User: What chemical problem does this site pose for a binder?

Model: The target, the lysozyme inhibitor LprI N-terminal domain-containing protein from Paraburkholderia, offers a mostly helical surface where aromatic and aliphatic side chains lie among acids and arginines. A binder has to cover the greasy parts without stranding the charges. Every structure and binding outcome here is computed, not measured.

User: Here is the target: MYFFAIGHRDAILARHVVRMIGVTATVLGTLFAASRPAQAASFPCRYSVSASEKLVCEDPELSLLDDKLAALYSHAKYLAPDIEALEADRISQWSWRQRQCKDKACVINWYIRRIAELNADIQQGQQAQILSLKANLTAQGLFPDAQNAVLELKGVRPPSDTGKQ
And the starting 75-residue minibinder: SRLLRILLRMSEEAAAIVIRQLRQDNGNGEFTEEDFEELIEEVEEVLEETDDPDEREQLRRVLSVLYFVKTGRGV

Folding the sequences together gives this model.
């Protein structure tokens, strides 16, 4: 039975005092000869625990897939009509990988599927934004030609290349 | 801290849900981004002071969740 966490309650309560100390530490931090630059991996592999986490950290191919997925997720968040649902799905998908993927083949298949799902979410989000903007412009009384001009100026609709998709 | 003790008793999925919800309520002033960063620092400090391998693994698991929520990556 371990009580260290209880002793650290006081460290959280002292955080308000640390705000003032944090300002001075910033000044002192600039005075340290940066003999040890902050090395941030693109993710904190020192805290990996699950088999899938260790595989992603150890394998450059999986690390690159993780970078790609993170970029796609950021894009999907920006476009999402329901960001809370998207984030809940991300947690559910991540939790499944944590529990179920024990080898590289499982992790690769998981990333491939997630990348495809987020690309579909991005396409759906772009379509929803176009429809919402058109509805708003119609309600404001804009004619279709003016609506198209607004869509093009906002970069929501590609100019003159609409036949491509 | 009380929040850390709660997180240690949760599954990874439940802990991620709780932290996400607390961060979303941030606009109401109850759990700020500064509070989130303080939580990470607290767990890192406790980990540094902890010798028991099982307890260290549990603390690393909490940190994995916190960084997962922070960065949008699963590591």
């Amino acid at each position: 039975m371990y009580f260290f966490a209880i002793g650290h309650r006081d460290a959280i309560l002292a955080r308000h005092v640390v705000r003032m100390i944090g300002v001075t530490a910033t000044v002192l931090g600039t005075l340290f000869a940066a003999s040890r630059p902050a090395q941030a991996a693109s993710f904190p592999c020192r805290y990996s625990v699950s088999a899938s986490e260790k595989l992603v950290c150890e394998d450059p191919e999986l690390s690159l897939l993780d970078d790609k997925l993170a970029a796609l997720y950021s894009h999907a968040k920006y476009l999402a009509p329901d960001i809370e649902a998207l984030e809940a799905d991300r947690i559910s998908q991540w939790s499944w990988r944590q529990r179920q993927c024990k080898d590289k083949a499982c992790v690769i298949n998981w990333y491939i599927r997630r990348i495809a799902e987020l690309n579909a979410d991005i396409q759906q989000g772009q379509q929803a934004q176009i429809l919402s903007l058109k509805a708003n412009l119609t309600a404001q009384g804009l004619f279709p030609d003016a609506q198209n001009a607004v869509l093009e100026l906002k970069g929501v609709r590609p100019p003159s290349d609409t036949g491509k998709q | 801290s009380r929040l850390l003790r709660i997180l240690l008793r949760m599954s990874e999925e439940a802990a991620a849900i709780v932290i996400r919800q607390l961060r979303q309520d941030n606009g109401n002033g109850e759990f700020t981004e500064e509070d989130f960063e303080e939580l990470i620092e607290e767990v890192e400090e406790v980990l540094e002071e902890t010798d028991d391998p099982d307890e260290r693994e549990q603390l690393r698991r909490v940190l994995s969740v916190l960084y997962f929520v922070k960065t949008g990556r699963g590591v």
How do they meet?

Model: In the model, the binder's helix 2 lies along the target helix bearing I91 and W94, while helices 3 and 4 surround the target's Y47. Helix 4 also reaches W94, and a short tail follows it.

User: Is the binder worse after E13F/F68N than at the start?

Model: Yes, it is predicted to bind worse. On helix 2, F13 touches the target's I91, S92 and S95 but gives up glutamate's hydrogen bond to S95 and salt bridge to R99. On helix 4, N68 adds a hydrogen bond to the target's R90 but loses phenylalanine's contact with I91. Either loss could matter, and the starting design stays.

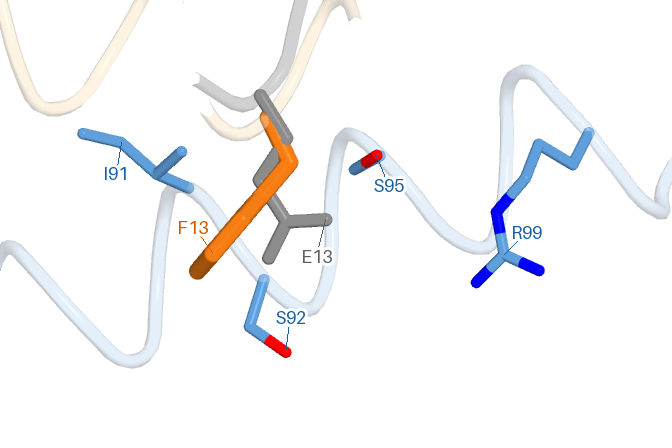
E13F beside the target's I91, S92, S95 and R99, with the old side chain gray, the new one orange and target residues blue. Each close-up shows one of several predicted models, with close polar atoms joined by dashes; a bond that most other predictions lack is treated as absent in the text.

User: If R5Y/E13G/F68D were the only difference from the start, would binding stay the same?

Model: No, predicted binding falls sharply, and the variant has no dependable placement. The binder's R5 had no lasting contact. G13 cannot reach the target's R99 and may loosen its helix, while D68 brings a charge to where a ring covered I91 and W94.

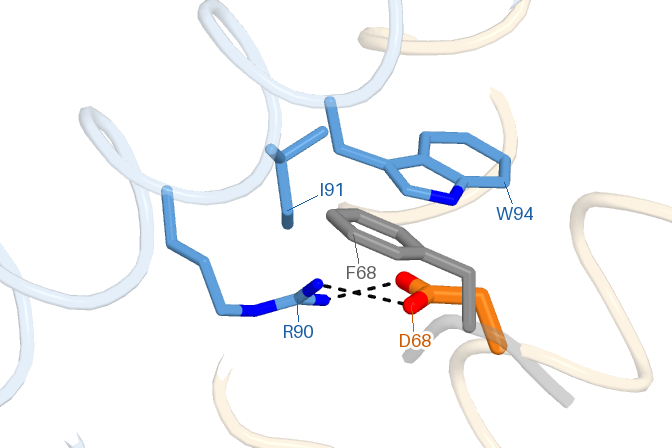
F68D with the target's R90, I91 and W94.

User: Consider V46A/G72A/R73Q. Does it raise, lower or preserve binding?

Model: It lowers it, by the prediction. The binder's position 46 stays off the interface. In the tail, A72 gains a backbone hydrogen bond to the target's K77, but Q73 loses arginine's contact with F43 and its salt bridges to D66 and D67. The binder also settles differently, so the cause is uncertain.

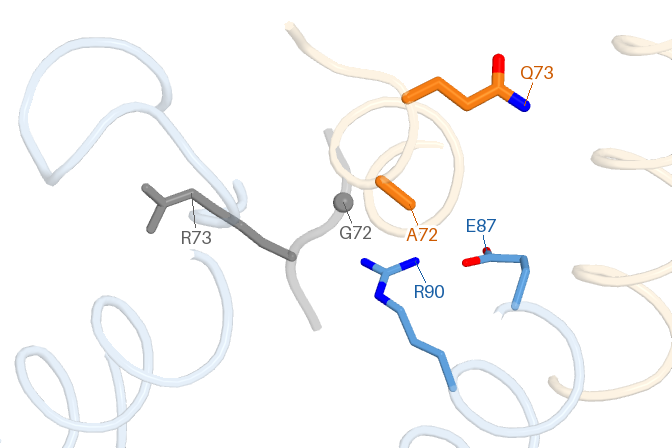
R73Q and G72A near the target's E87 and R90.

User: Is the A16L variant predicted to bind more strongly?

Model: No, it appears far weaker, with no reliable complex. The binder's A16 sits on helix 2, directly against the target's I91. Leucine is greasier, but probably too large for a spot where the helices approach closely.

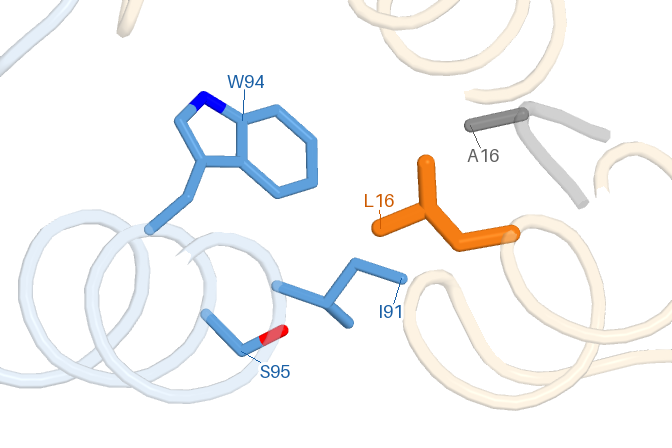
A16L among the target's I91, W94 and S95.

User: Tell me whether S64H leaves binding better or worse.

Model: Worse, in the model. The binder's S64, on helix 4, hydrogen-bonds to the target's E53. Histidine keeps that bond and adds contact with F43 and W94, yet the binder moves and its E44 no longer rests against the target's Y47. The ring may cost more in fit than it earns.

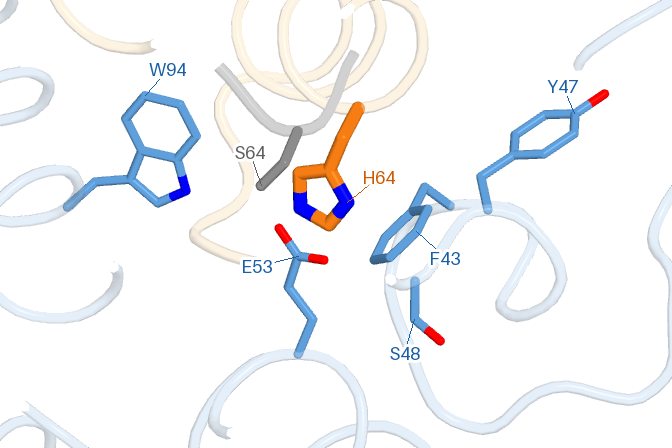
S64H with the target's F43, Y47, S48, E53 and W94.

User: Does L63Q make a worse binder than the starting design?

Model: Yes, predicted binding is much worse, and no convincing arrangement emerges. The binder's L63, on helix 4, lies against the target's Y47. Glutamine's polar amide is presumably a poor replacement for hydrocarbon against that ring.

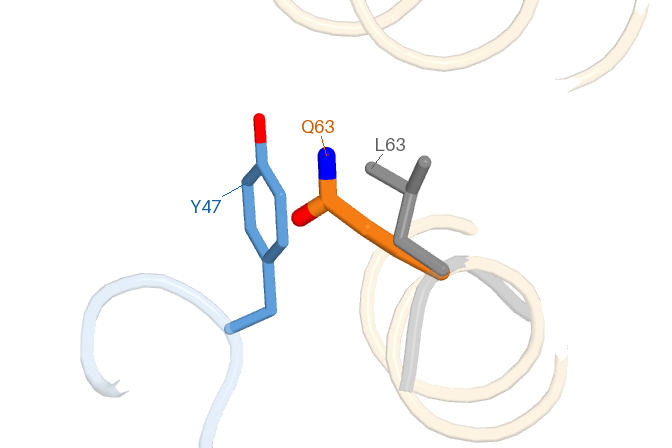
L63Q beside the target's Y47.

User: With V75Q as the only change, would binding remain the same?

Model: No, it is predicted to increase, making this the best design so far. Valine at the binder's tip touched the target's C45, whereas glutamine has no steady partner. The binder repositions: its V65 meets the target's W94, T71 meets S42, and G72 hydrogen-bonds to K77 through the backbone. Meanwhile its I17 leaves I91, and R73 loses its salt bridges. Any benefit seems indirect.

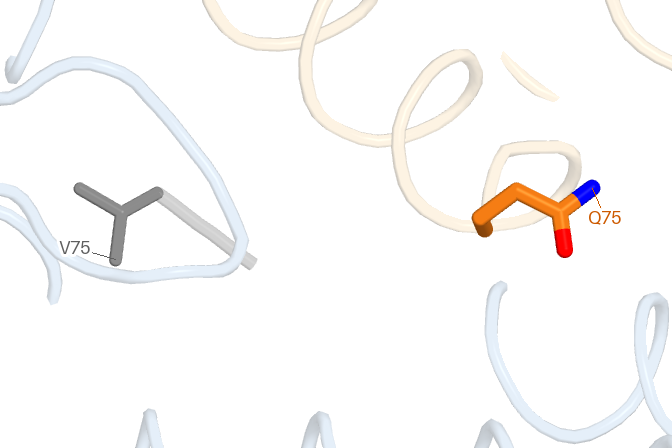
V75Q, with no target residue close enough to be drawn.

User: Does E12I/R60H raise, lower or preserve binding against that design?

Model: It lowers predicted binding greatly, leaving the binder's position unresolved. On helix 2, E12 sat near the target's like-charged E53, but it also touched W94 and hydrogen-bonded to Q98, which an isoleucine side chain cannot do. On helix 4, histidine may lack the reach of R60 across the target's Y47 and V49. Either swap could be responsible.

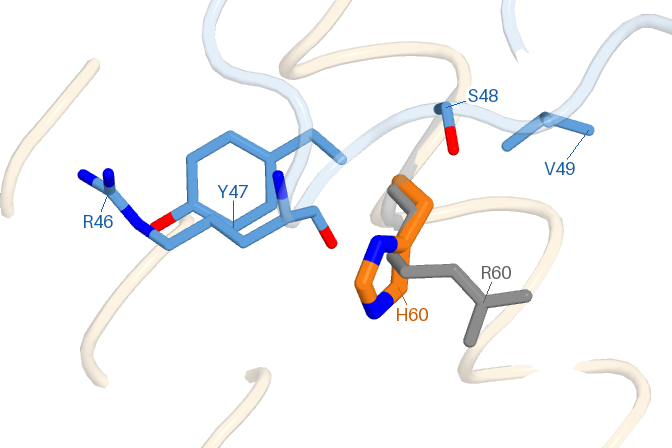
R60H near the target's R46, Y47, S48 and V49.

User: Is the D25G/R60K/G74E variant predicted to bind more strongly?

Model: Yes, it appears stronger, and these swaps join V75Q in the best design so far. The binder's loop position 25 remains off the interface. K60 keeps a long, positive side chain against the target's Y47, and E74 only grazes K77, as glycine did. The binder shifts, but the contacts do not explain the gain.

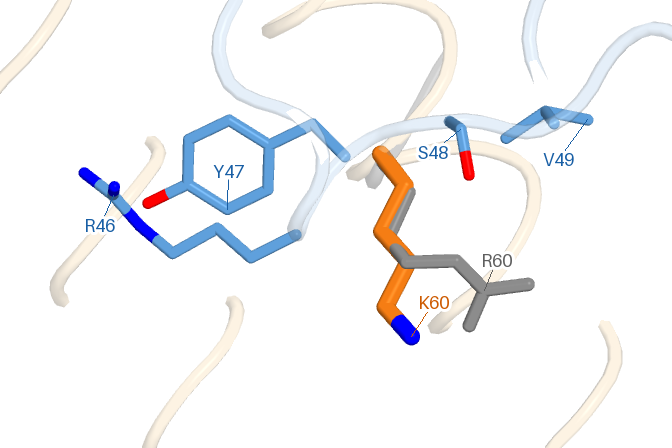
R60K near the target's R46, Y47, S48 and V49.

User: Does A16V/F68Q/R73H leave binding better or worse than the best design so far?

Model: Far worse, according to the prediction, which finds no trustworthy fit. Valine adds branched bulk where the binder's A16 meets the target's I91 and W94, and glutamine removes the ring covering those same residues. R73 was only brushing the target, so I suspect the other swaps more.

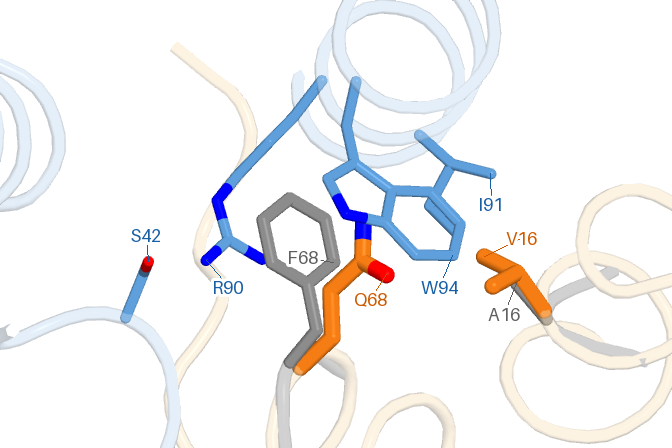
F68Q and A16V with the target's S42, R90, I91 and W94.

User: Is the binder worse after A16L/R61L/R73Q?

Model: Yes, much worse in the prediction, with no settled complex. The binder's R61, on helix 4, touched the target's V49, and R73 was marginal. A16L was very damaging alone in the starting design, so crowding near the target's I91 may be explanation enough.

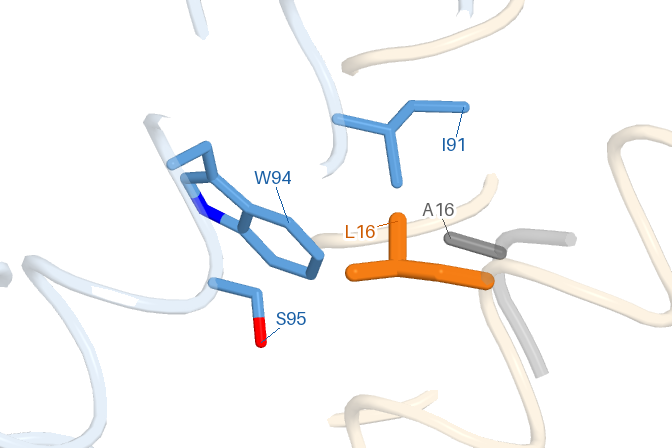
A16L against the target's I91, W94 and S95.

User: If A16I/Q24R/Q75E were the only difference from the best design so far, would binding hold?

Model: No, computed binding drops steeply and the docking becomes uncertain. On helix 2, the binder's Q24 hydrogen-bonded to the target's E84, while Q75 in the tail skimmed K77. Isoleucine again enlarges position 16, making it a plausible culprit, though it is not tested alone.

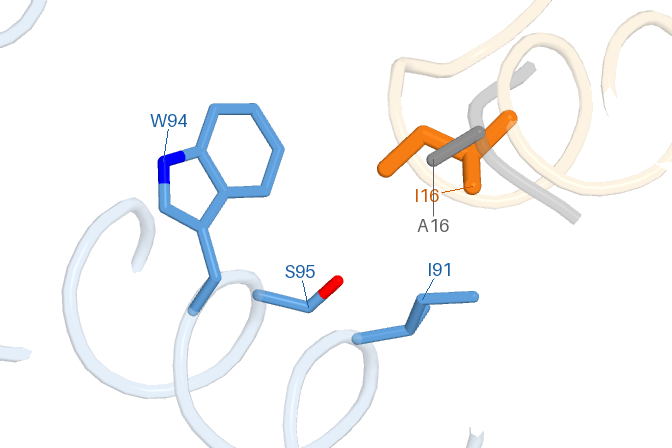
A16I against the target's I91, W94 and S95.

User: Consider R20K/K60L. Does binding rise, fall or hold?

Model: It is predicted to fall. On helix 2, K20 keeps arginine's contacts with the target's E87, A88 and I91 and adds a salt bridge to E84. L60 touches both Y47 and V49 on the target, though it gives up lysine's charge. These contacts look favorable and do not account for the decline.

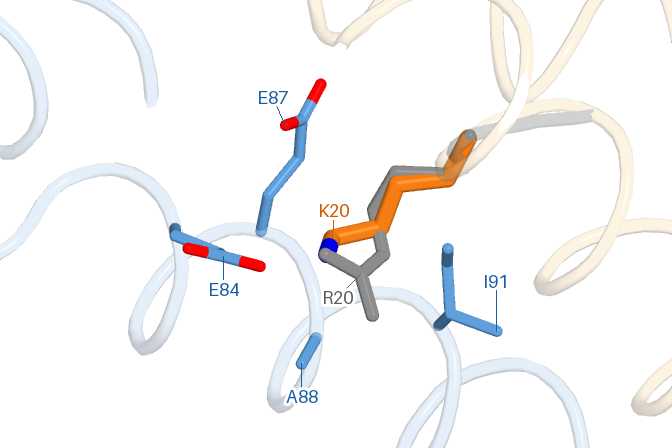
R20K with the target's E84, E87, A88 and I91.

User: Is the E13Y/L47K/F68M variant predicted to bind more strongly?

Model: No, it appears far weaker. Y13 lies against the target's I91, S92 and S95 but forfeits the S95 hydrogen bond and R99 salt bridge. The binder's K47, on helix 3, still touches the target's Y47, now bringing a charge. M68 keeps most of phenylalanine's contacts without its flat ring. The binder shifts, and no swap can be singled out.

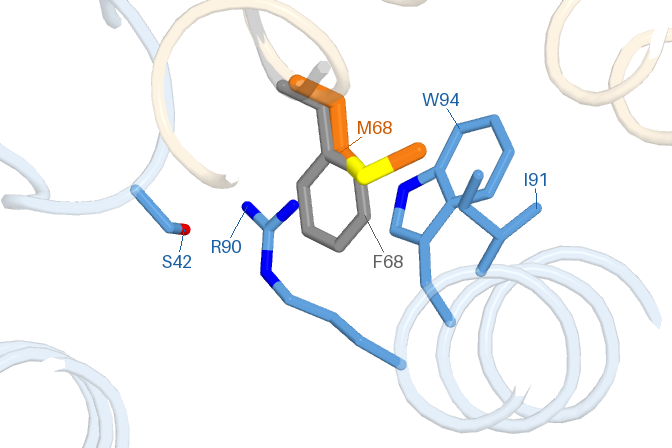
F68M with the target's S42, R90, I91 and W94.

User: Tell me whether Q24R/V69H leaves binding better or worse.

Model: Better, as modelled, and both swaps enter the best design so far. The binder's R24 turns glutamine's hydrogen bond with the target's E84 into a salt bridge. On helix 4, V69 hardly reached the target's R90, whereas H69 rests against I91. Either may help. The result also suggests that Q24R was not the problem when it accompanied A16I.

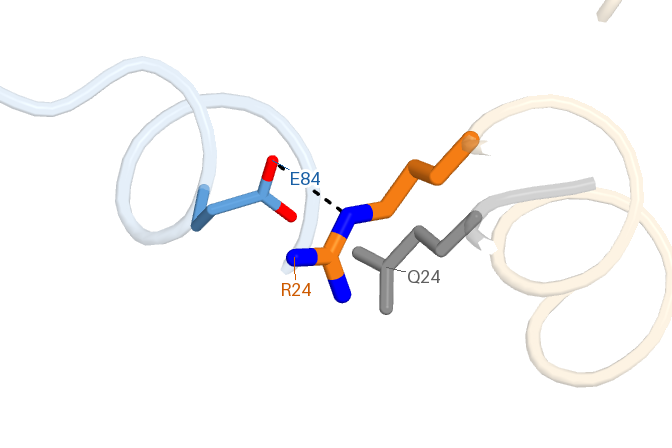
Q24R beside the target's E84.

User: Is the binder worse after K60N/R61W than that design?

Model: Yes, it is predicted to bind far worse, with no credible placement. The binder's K60 stretched across the target's Y47 and V49, and R61 touched V49. Asparagine may be too short and tryptophan too bulky, and together they strip positive charge from helix 4.

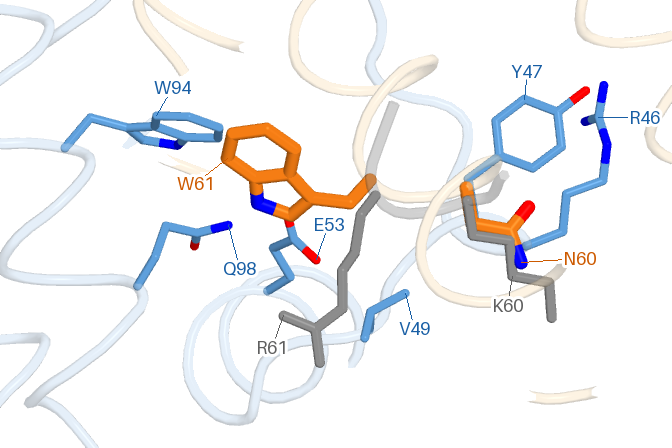
K60N and R61W near the target's R46, Y47, V49, E53, W94 and Q98.

User: If L63R were the only difference, would binding remain the same?

Model: No, predicted binding decreases sharply, and the model cannot place the binder with confidence. Arginine, like glutamine earlier, replaces leucine with a polar-tipped side chain beside the target's Y47. Both results suggest that this position needs a nonpolar residue, for the contact, the binder's own fold or both.

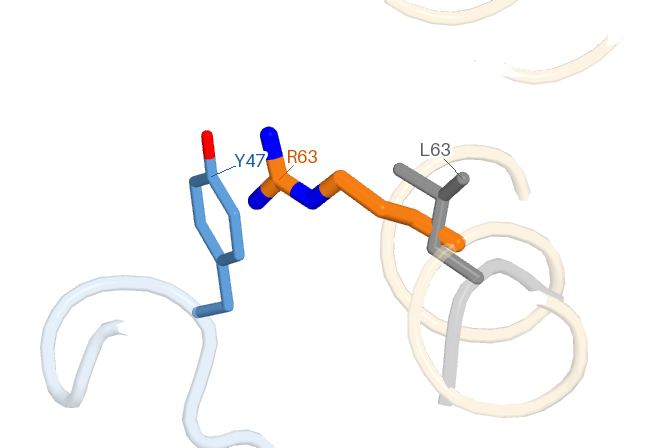
L63R beside the target's Y47.

User: Which design comes out best overall?

Model: The one carrying Q24R/D25G/R60K/V69H/G74E/V75Q, which is predicted to bind far better than the start and has a confidently modelled interface.

Its sequence is: SRLLRILLRMSEEAAAIVIRQLRRGNGNGEFTEEDFEELIEEVEEVLEETDDPDEREQLKRVLSVLYFHKTGREQ

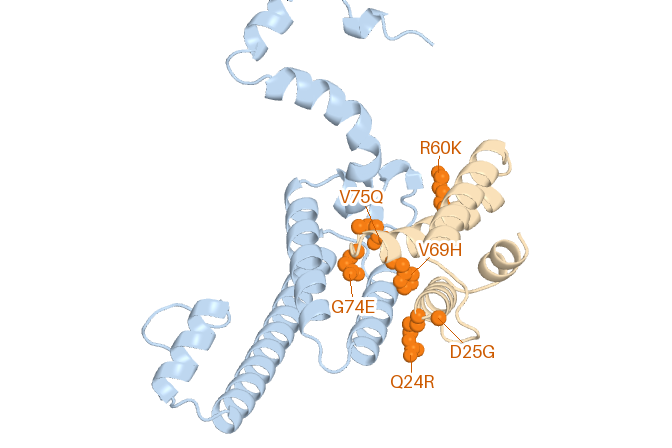
The whole final complex, with the target pale blue, the binder pale orange and side chains that differ from the start as orange spheres.

User: What does this target want from a binder?

Model: The predictions favor close cover of two hydrophobic patches. At the target's I91 and W94, that means a small A16 on the binder, with F68 alongside and I17, V65 and H69 around them. The evidence for phenylalanine comes only from combined swaps. At the target's Y47 and V49, they favor a nonpolar L63, supported by L47, Y67 and a long, positive residue at 60.

Around those patches, the favored design supplies polar partners: the binder's E12 for the target's Q98, E13 for R99, R20 and R24 for E84, and a small S64 for E53. In the final model, the binder's R73 also pairs with the target's D66 and D67, and E74 with R90. The tail's contacts vary between models, so these are less certain, although glutamine is favored over valine at its tip.

The predictions argue most clearly against extra bulk at the binder's position 16, polar or charged side chains at 63, and histidine at 64. They also caution against judging a swap by its added contacts alone.